Editing a nanobody against a bacterial carrier domain-containing protein

Target, a bacterial carrier domain-containing protein or one domain of it: MIKDIVFEAVKSVNKELKNKDLEVVSEETILFERLDSMAILDLILEIEGSIQVEYGRYIQVADDTMMDAIKTPFKTVGTLVEFIEGKV

Starting nanobody, numbered sequentially like the target: QVKLQQSGGGLVQPGGSLRLSCAASESILSIDVIGWYRQAPGNQRELVATILREDRKLYADSVKGRFTISRDNAKNTVYLQMNNLEPGDTAVYYCNLRRMYSPYDSESYWGQGTQVTVSS

The predicted pose of the binder on its target:
């Protein structure tokens, strides 16, 4: 499931960040304000790679808006999941 | 082990241009992700520009329209063209090449850093 892929990717990225607010992941978990640009890129790469392995399809998660605080799909885990599910 | 040699930085006036180069010790054809990062004193290292799968290029909002990332596979070199430089662009710039073996297994190679100073 897309949600499980995103949850595991957030946990994986947080191994380096060690941010307590990211230790328990739900759809309401805030992402963009808690991640620096390197962490956001790492998250994208893990998600895109995992989707390709699990679904056999390449889906671009990153677009021109990913670093735009207003337009980014990375506001919360839930918004990111919905964004990716709209592309499957 | 890929070794990266950076060049092209320096001191420039506001509005000026610089071209950063990052030469790899071996072929970059197998490199999956290319990035330029920068770090000013007291700040975290931040992504400036990246080339992703299928030559997808992404830029930080602060540099869009002024900076261009590119690669020359024949020369095993990555570039960052920086135009209309501003004092806020002052930082050490690092190139990074990443080879992805799987979603969970990658290897990163970092350049040594190149100082860019924009002063009025």
């Amino acid at each position: 499931m897309i949600k499980d892929i995103v949850f595991e990717a957030v946990k994986s990225v947080n191994k380096e960040l060690k941010n307590k607010d990211l230790e328990v992941v739900s759809e309401e978990t805030i992402l963009f304000e808690r991640l620096d640009s390197m962490a956001i890129l790492d998250l994208i790469l893990e998600i895109e790679g995992s989707i390709q392995v699990e679904y056999g399809r390449y889906i671009q998660v990153a677009d021109d808006t990913m670093m735009d605080a207003i337009k980014t799909p990375f506001k919360t885990v839930g918004t990111l999941v919905e964004f990716i599910e709209g592309k499957v | 082990q890929v070794k990266l040699q950076q060049s092209g930085g320096g001191l420039v006036q506001p509005g000026g241009s610089l071209r950063l180069s990052c030469a790899a010790s071996e072929s970059i054809l197998s490199i999956d992700v290319i990035g330029w990062y920068r770090q000013a004193p007291g700040n975290q290292r931040e992504l400036v520009a990246t080339i992703l799968r299928e030559d997808r290029k992404l830029y930080a909002d602060s540099v869009k329209g002024r900076f261009t990332i590119s690669r020359d596979n024949a020369k095993n070199t990555v570039y960052l063209q920086m135009n209309n430089l501003e004092p806020g662009d002052t930082a050490v710039y690092y190139c990074n090449l990443r080879r992805m073996y799987s979603p969970y297994d990658s290897e990163s190679y970092w350049g040594q850093g190149t100082q860019v100073t924009v002063s009025s």

Every structure and binding effect described here is predicted by computation, not measured.

1. What happens to affinity for the target when P103A and Y104I are introduced into the binder? Result: Predicted affinity falls. In the starting design, these CDR3 residues work side by side: P103 rests on the target's G49, S50 and V53, while Y104 lies against its E46 and hydrogen bonds to S50. The variant has no reliable modelled placement. Losing the rigid proline ring, the tyrosine hydroxyl or both could be responsible. The starting design remains the template, the best design so far, on which each variant is built.

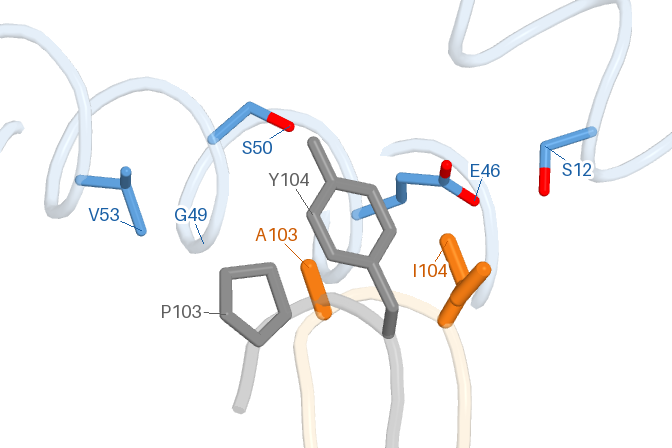
P103A and Y104I near the target's E46, G49, S50 and V53, with old side chains gray, new ones orange and target residues blue. These views use one predicted model apiece and draw its polar contacts as dashes; some don't hold up in repeat predictions, and the text doesn't count them.

2. Can you tell whether L58V with Y104R damages the interface? Result: No, the pair is predicted to benefit binding. R104 keeps tyrosine's contact with the target's E46 and adds a salt bridge, a plausible gain beside an acidic residue. In CDR2, the smaller V58 still meets the target's M66 but lets go of D63. The binder's R56 also leaves D63, gaining a salt bridge to the target's E48 and a hydrogen bond to its Y58. Neither edit can claim the credit alone, and both enter the template.

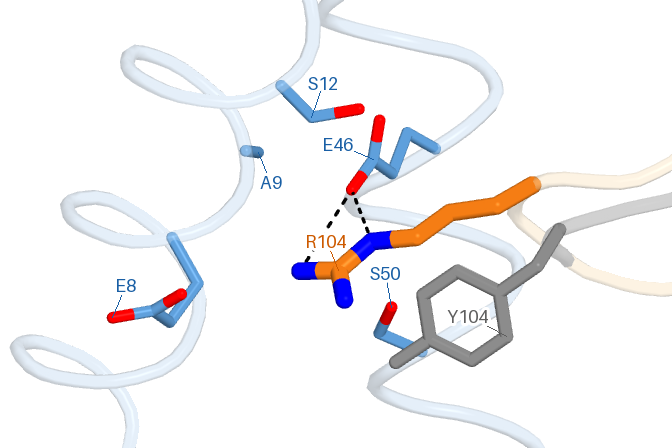
Y104R, with the target's S12, E46 and S50.

3. Following R98A, how does the binder compare with the template? Result: It is predicted to bind far worse. R98, in CDR3, forms a salt bridge with the target's D42 and lies against its L45. Alanine offers neither the charge nor the reach, and no convincing complex emerges. Since this edit comes alone, it suggests that R98 is an anchor.

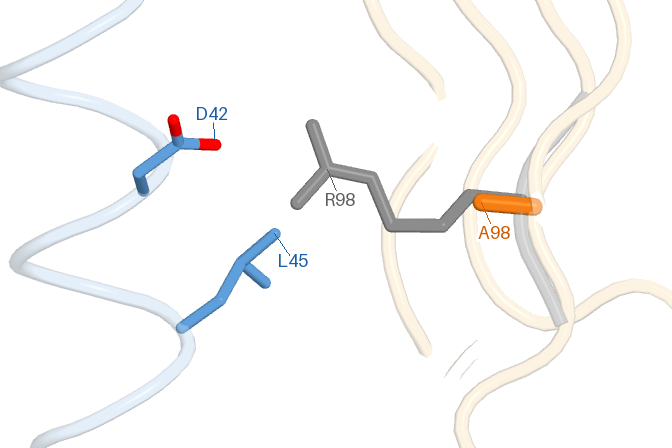
R98A laid onto the template's pose, with the target's D42 and L45.

4. If Y59F were adopted, would it be worth keeping for binding purposes? Result: Not especially; predicted binding barely changes. Neither tyrosine nor phenylalanine at this CDR2 position touches the target consistently, so the lost hydroxyl apparently has little to do at the interface. The template keeps Y59.

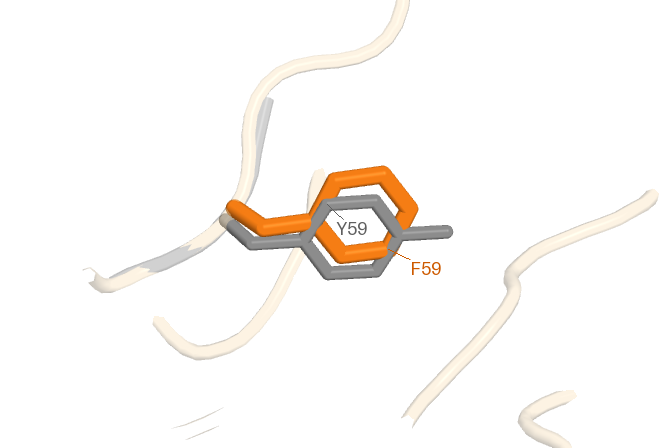
Y59F, with no target residue close enough to be drawn.

5. What happens to affinity when M100G is introduced? Result: Computed affinity falls. M100 only grazes the target's L45, yet replacing it rearranges CDR3. The binder's P103 leaves the target's G49, S50 and V53 for D42, its S102 hydrogen bonds to E46, and its R104 ends up near the target's similarly charged K15. Glycine's flexibility may let the loop slip, so even a residue with little direct contact can matter. M100 stays.

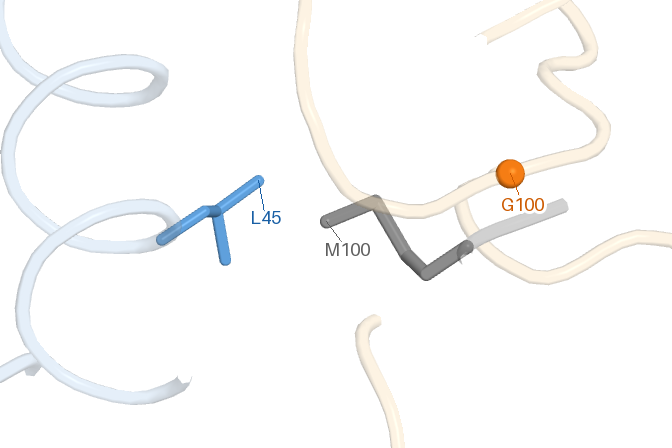
M100G, with the target's L45.

6. Would P103A together with R104D harm the interface? Result: Yes, binding is expected to suffer. A103 sits against the target's E46 instead of G49, S50 and V53. With the charge at 104 reversed, the salt bridge to E46 gives way to one with the target's K15. The binder's R98 gains contact with the target's M38 as its R45 loses it. The new contacts seemingly fail to repay the old, and neither edit is kept.

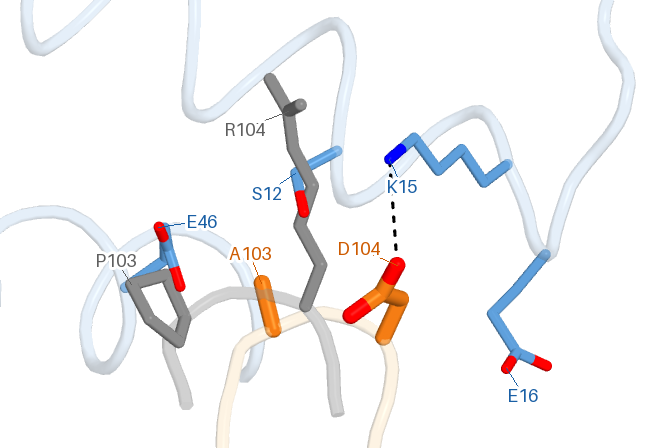
P103A and R104D with the old binder laid onto the new pose, near the target's S12, K15, E16 and E46.

7. After V58R, how does the binder measure up to the template? Result: Its predicted binding is far worse. V58 makes a nonpolar contact with the target's M66, and with arginine there the binder finds no dependable pose. Leucine and valine both fit this spot, so a long, charged side chain is probably hard to bury here, even with the target's acidic D63 nearby. V58 stays.

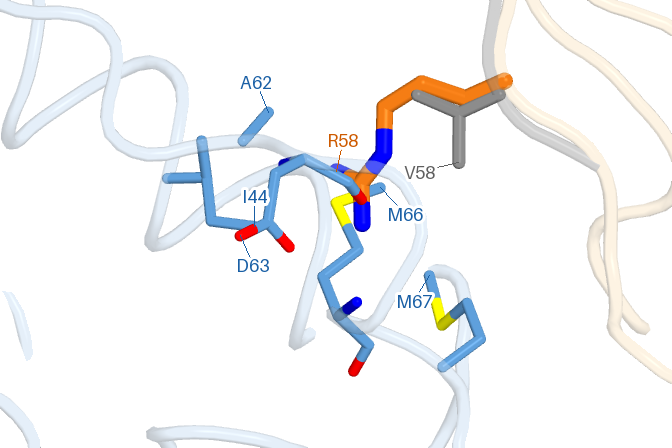
V58R laid onto the template's pose, near the target's D63, M66 and M67.

8. Would R56T be worth adopting? Result: Yes, modelled binding improves. R56, in CDR2, has a salt bridge to the target's E48 and hydrogen bonds to its Y58 and Q60. Threonine keeps only a hydrogen bond to Q60, while the binder's L52 takes over from its L47 against the target's L41. The lost contacts do not explain a gain, though a shorter side chain may let CDR2 settle more easily. T56 joins the template.

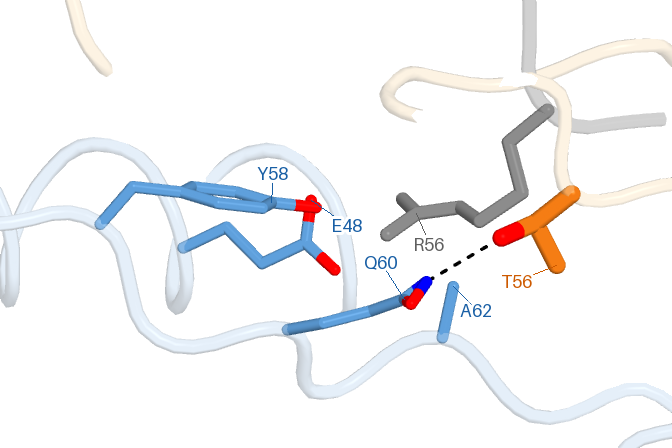
R56T, with the target's E48, Y58, Q60 and A62.

9. How does affinity respond to V33L and L52P? Result: It is predicted to fall. In CDR1, the larger L33 adds the target's L41 to valine's contact with L45, while in CDR2, P52 trades L41 for the target's A62. The framework shifts too: L47 gains the target's L41 and M67, but D61 and K64 lose their contacts with its D68 and D64. Proline may strain CDR2, or leucine may crowd the interface. Both edits are dropped.

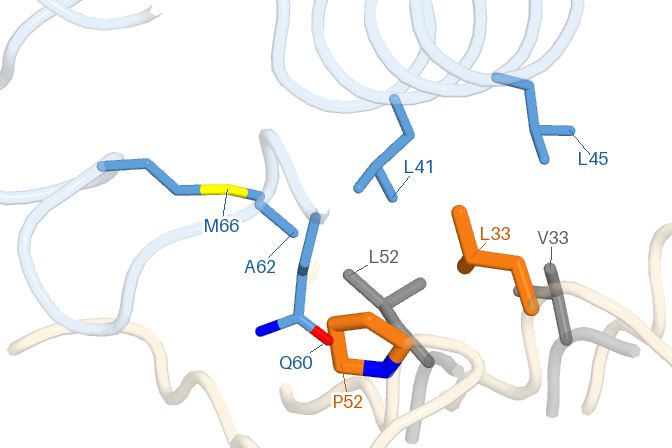
L52P and V33L, with the target's L41, L45 and A62.

10. Do E54G and R104Y damage the interface? Result: Yes, predicted binding suffers. E54, in CDR2, leans on the target's Y58, whereas glycine merely brushes Q60. The restored tyrosine at 104 still touches the target's E46 but cannot form a salt bridge. Either loss could account for the decline, and the template is unchanged.

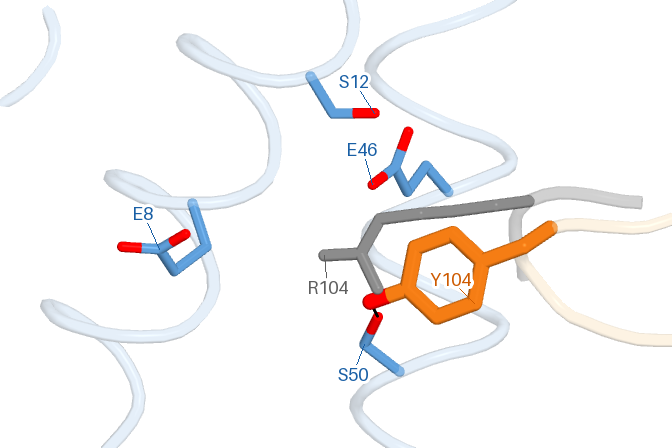
R104Y, with the target's S12, E46 and S50.

11. With T56V and R104S, how does the binder compare with the template? Result: It is expected to bind worse. Valine is about threonine's size and still touches the target's Q60, but has no hydroxyl for the hydrogen bond. Serine is too short and uncharged to replace arginine's salt bridge, and hardly reaches the target's S12 and E46. The two effects cannot be separated, and neither edit is retained.

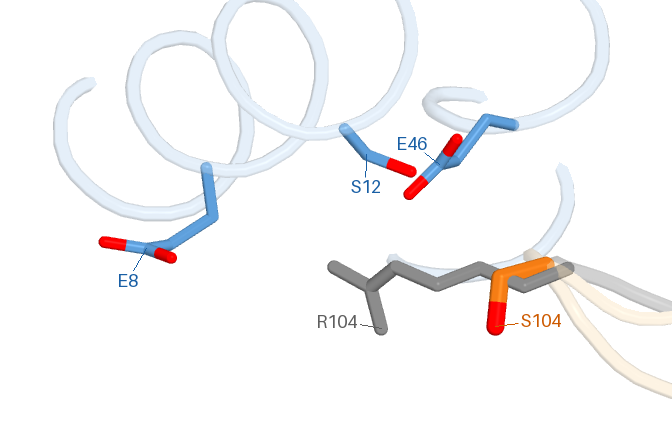
R104S, with the target's E8, S12 and E46.

12. If E54A and P103V were adopted, would they be worth keeping? Result: No, computed binding declines sharply. Like glycine, A54 gives up the target's Y58 and only skims Q60. V103 holds on to the target's G49 and V53 but loses S50. These modest changes hardly explain so large a drop; proline may also matter for the way it restrains the CDR3 backbone. E54 and P103 stay.

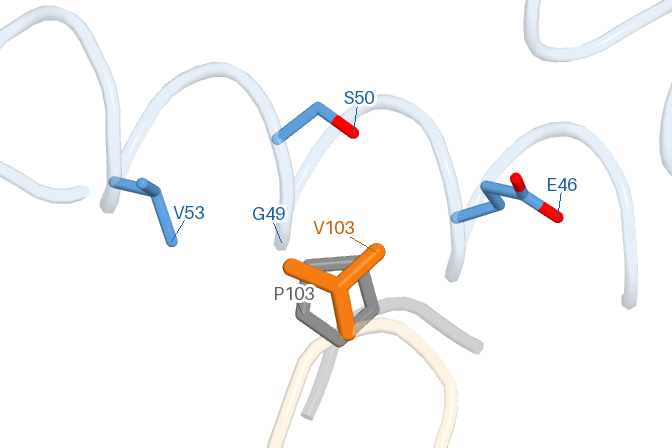
P103V, with the target's G49, S50 and V53.

13. What does I31N do to affinity? Result: Predicted affinity rises. Neither residue at this CDR1 position makes lasting contact with the target. Elsewhere, the binder's D61 exchanges contact with the target's D68 for a hydrogen bond to the A69 backbone, while the binder's L52 and K64 lose their contacts with L41 and D64. The contacts give no clear reason for the gain, which may be indirect. N31 is carried forward.

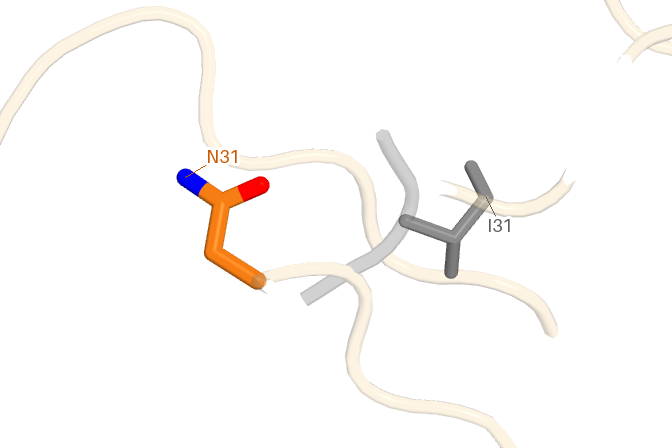
I31N with the old binder laid onto the new pose, and no target residue close enough to be drawn.

14. Can you tell whether R53L hurts the interface? Result: Yes, binding is predicted to suffer. At this CDR2 position, leucine preserves both the contact with the target's Y58 and the backbone hydrogen bond to its Q60. Farther off, the binder's D61 loses its bond to A69 and its K64 regains one to D64. The local contacts leave the decline unexplained, though arginine's long, flat-tipped side chain may suit the aromatic ring better. R53 stays.

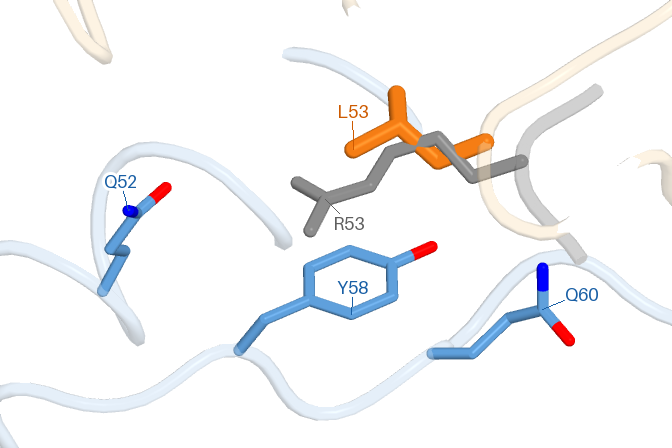
R53L, with the target's Q52, Y58 and Q60.

15. Following R53G, how does the binder stand against the template? Result: It binds worse in the prediction. Glycine keeps only glancing contact with the target's Y58 and Q60, and the backbone hydrogen bond disappears, although the binder's L52 now reaches the target's A62. The side chain probably helps hold this part of CDR2 in place. The edit is set aside.

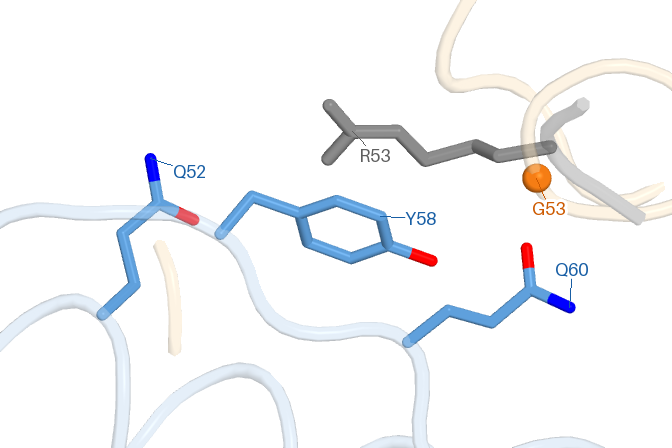
R53G, with the target's Q52, Y58 and Q60.

16. Would R53K with P103L be worth keeping? Result: No, predicted binding declines steeply. Lysine retains the positive charge and the contacts with the target's Y58 and Q60. L103 touches the target's G49, S50 and V53, where the template's proline now touches G49, Q52 and V53. The binder's D61 loses its bond to A69. Such similar contacts say little about the size of the loss, which could stem from arginine's shape, proline's stiffness or both. The template stands.

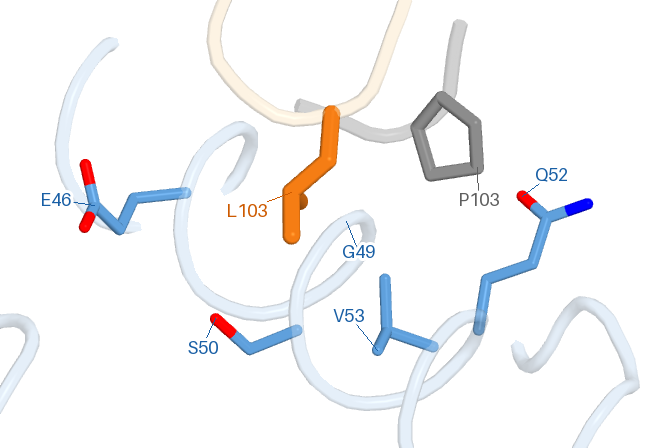
P103L, with the target's G49, S50, Q52 and V53.

17. What happens to affinity when T56L and K57I are introduced? Result: Modelled affinity rises. T56 hydrogen bonds to the target's Q60 and touches D64; leucine gives up that bond but spreads across Q60, A62, D63 and D64. Position 57 only brushes D64, as lysine or as isoleucine. The binder's R104 also gains a hydrogen bond to the target's S50. Broader coverage of the target loop is a plausible cause, though neither edit is tested alone. Both enter the template.

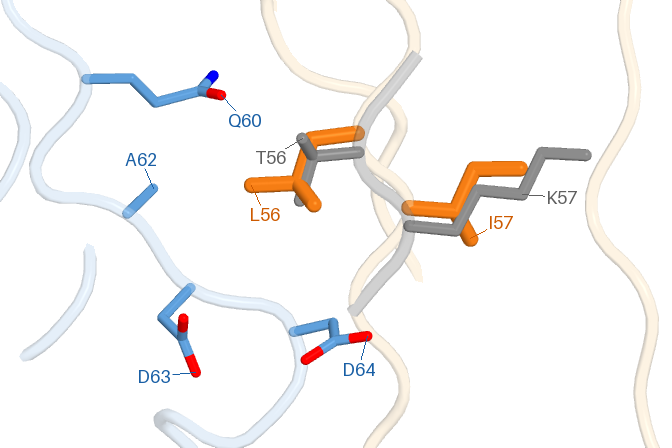
T56L and K57I, with the target's Q60, A62, D63 and D64.

This last variant is the best overall. It differs from the start by I31N, R56L, K57I, L58V and Y104R, has a confidently modelled interface, and is predicted to bind far better.

Final nanobody: QVKLQQSGGGLVQPGGSLRLSCAASESILSNDVIGWYRQAPGNQRELVATILREDLIVYADSVKGRFTISRDNAKNTVYLQMNNLEPGDTAVYYCNLRRMYSPRDSESYWGQGTQVTVSS

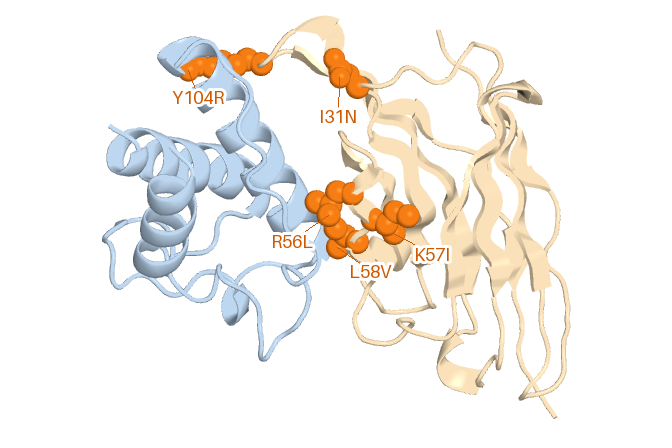
The final complex, with the target pale blue, the binder pale orange and side chains that differ from the start as orange spheres.

What does this target want from a binder? Along its helices, the predictions favor arginine at binder position 98, paired with the target's D42 and lying against L45, where the binder's V33 also rests. They favor proline at 103 against the target's G49, Q52 and V53, and arginine at 104, which pairs with E46 in earlier templates and meets S50 and V53 in the final one. Every replacement of P103 or R104 fares worse, though always alongside another edit. The unedited framework contributes too: Y37, R45 and W110 surround the target's M38, and L47 meets its S37 and M67.

Along the target's loops, the predictions favor arginine at binder position 53 against the target's Y58, and a compact nonpolar residue such as valine at 58 against M66 and M67. At 56, threonine outdoes arginine, and leucine, together with I57, does better still. Asparagine at 31 is favored without any steady contact of its own.

The predictions argue most strongly against removing R98 or placing arginine at 58. They also discourage glycine at 100, leucine or glycine at 53 and, on the weaker evidence of paired edits, shrinking E54 or combining L33 with P52. A salt bridge alone is no guarantee here: predicted binding improves when the one at 56 is lost and falls sharply when the one at 98 is.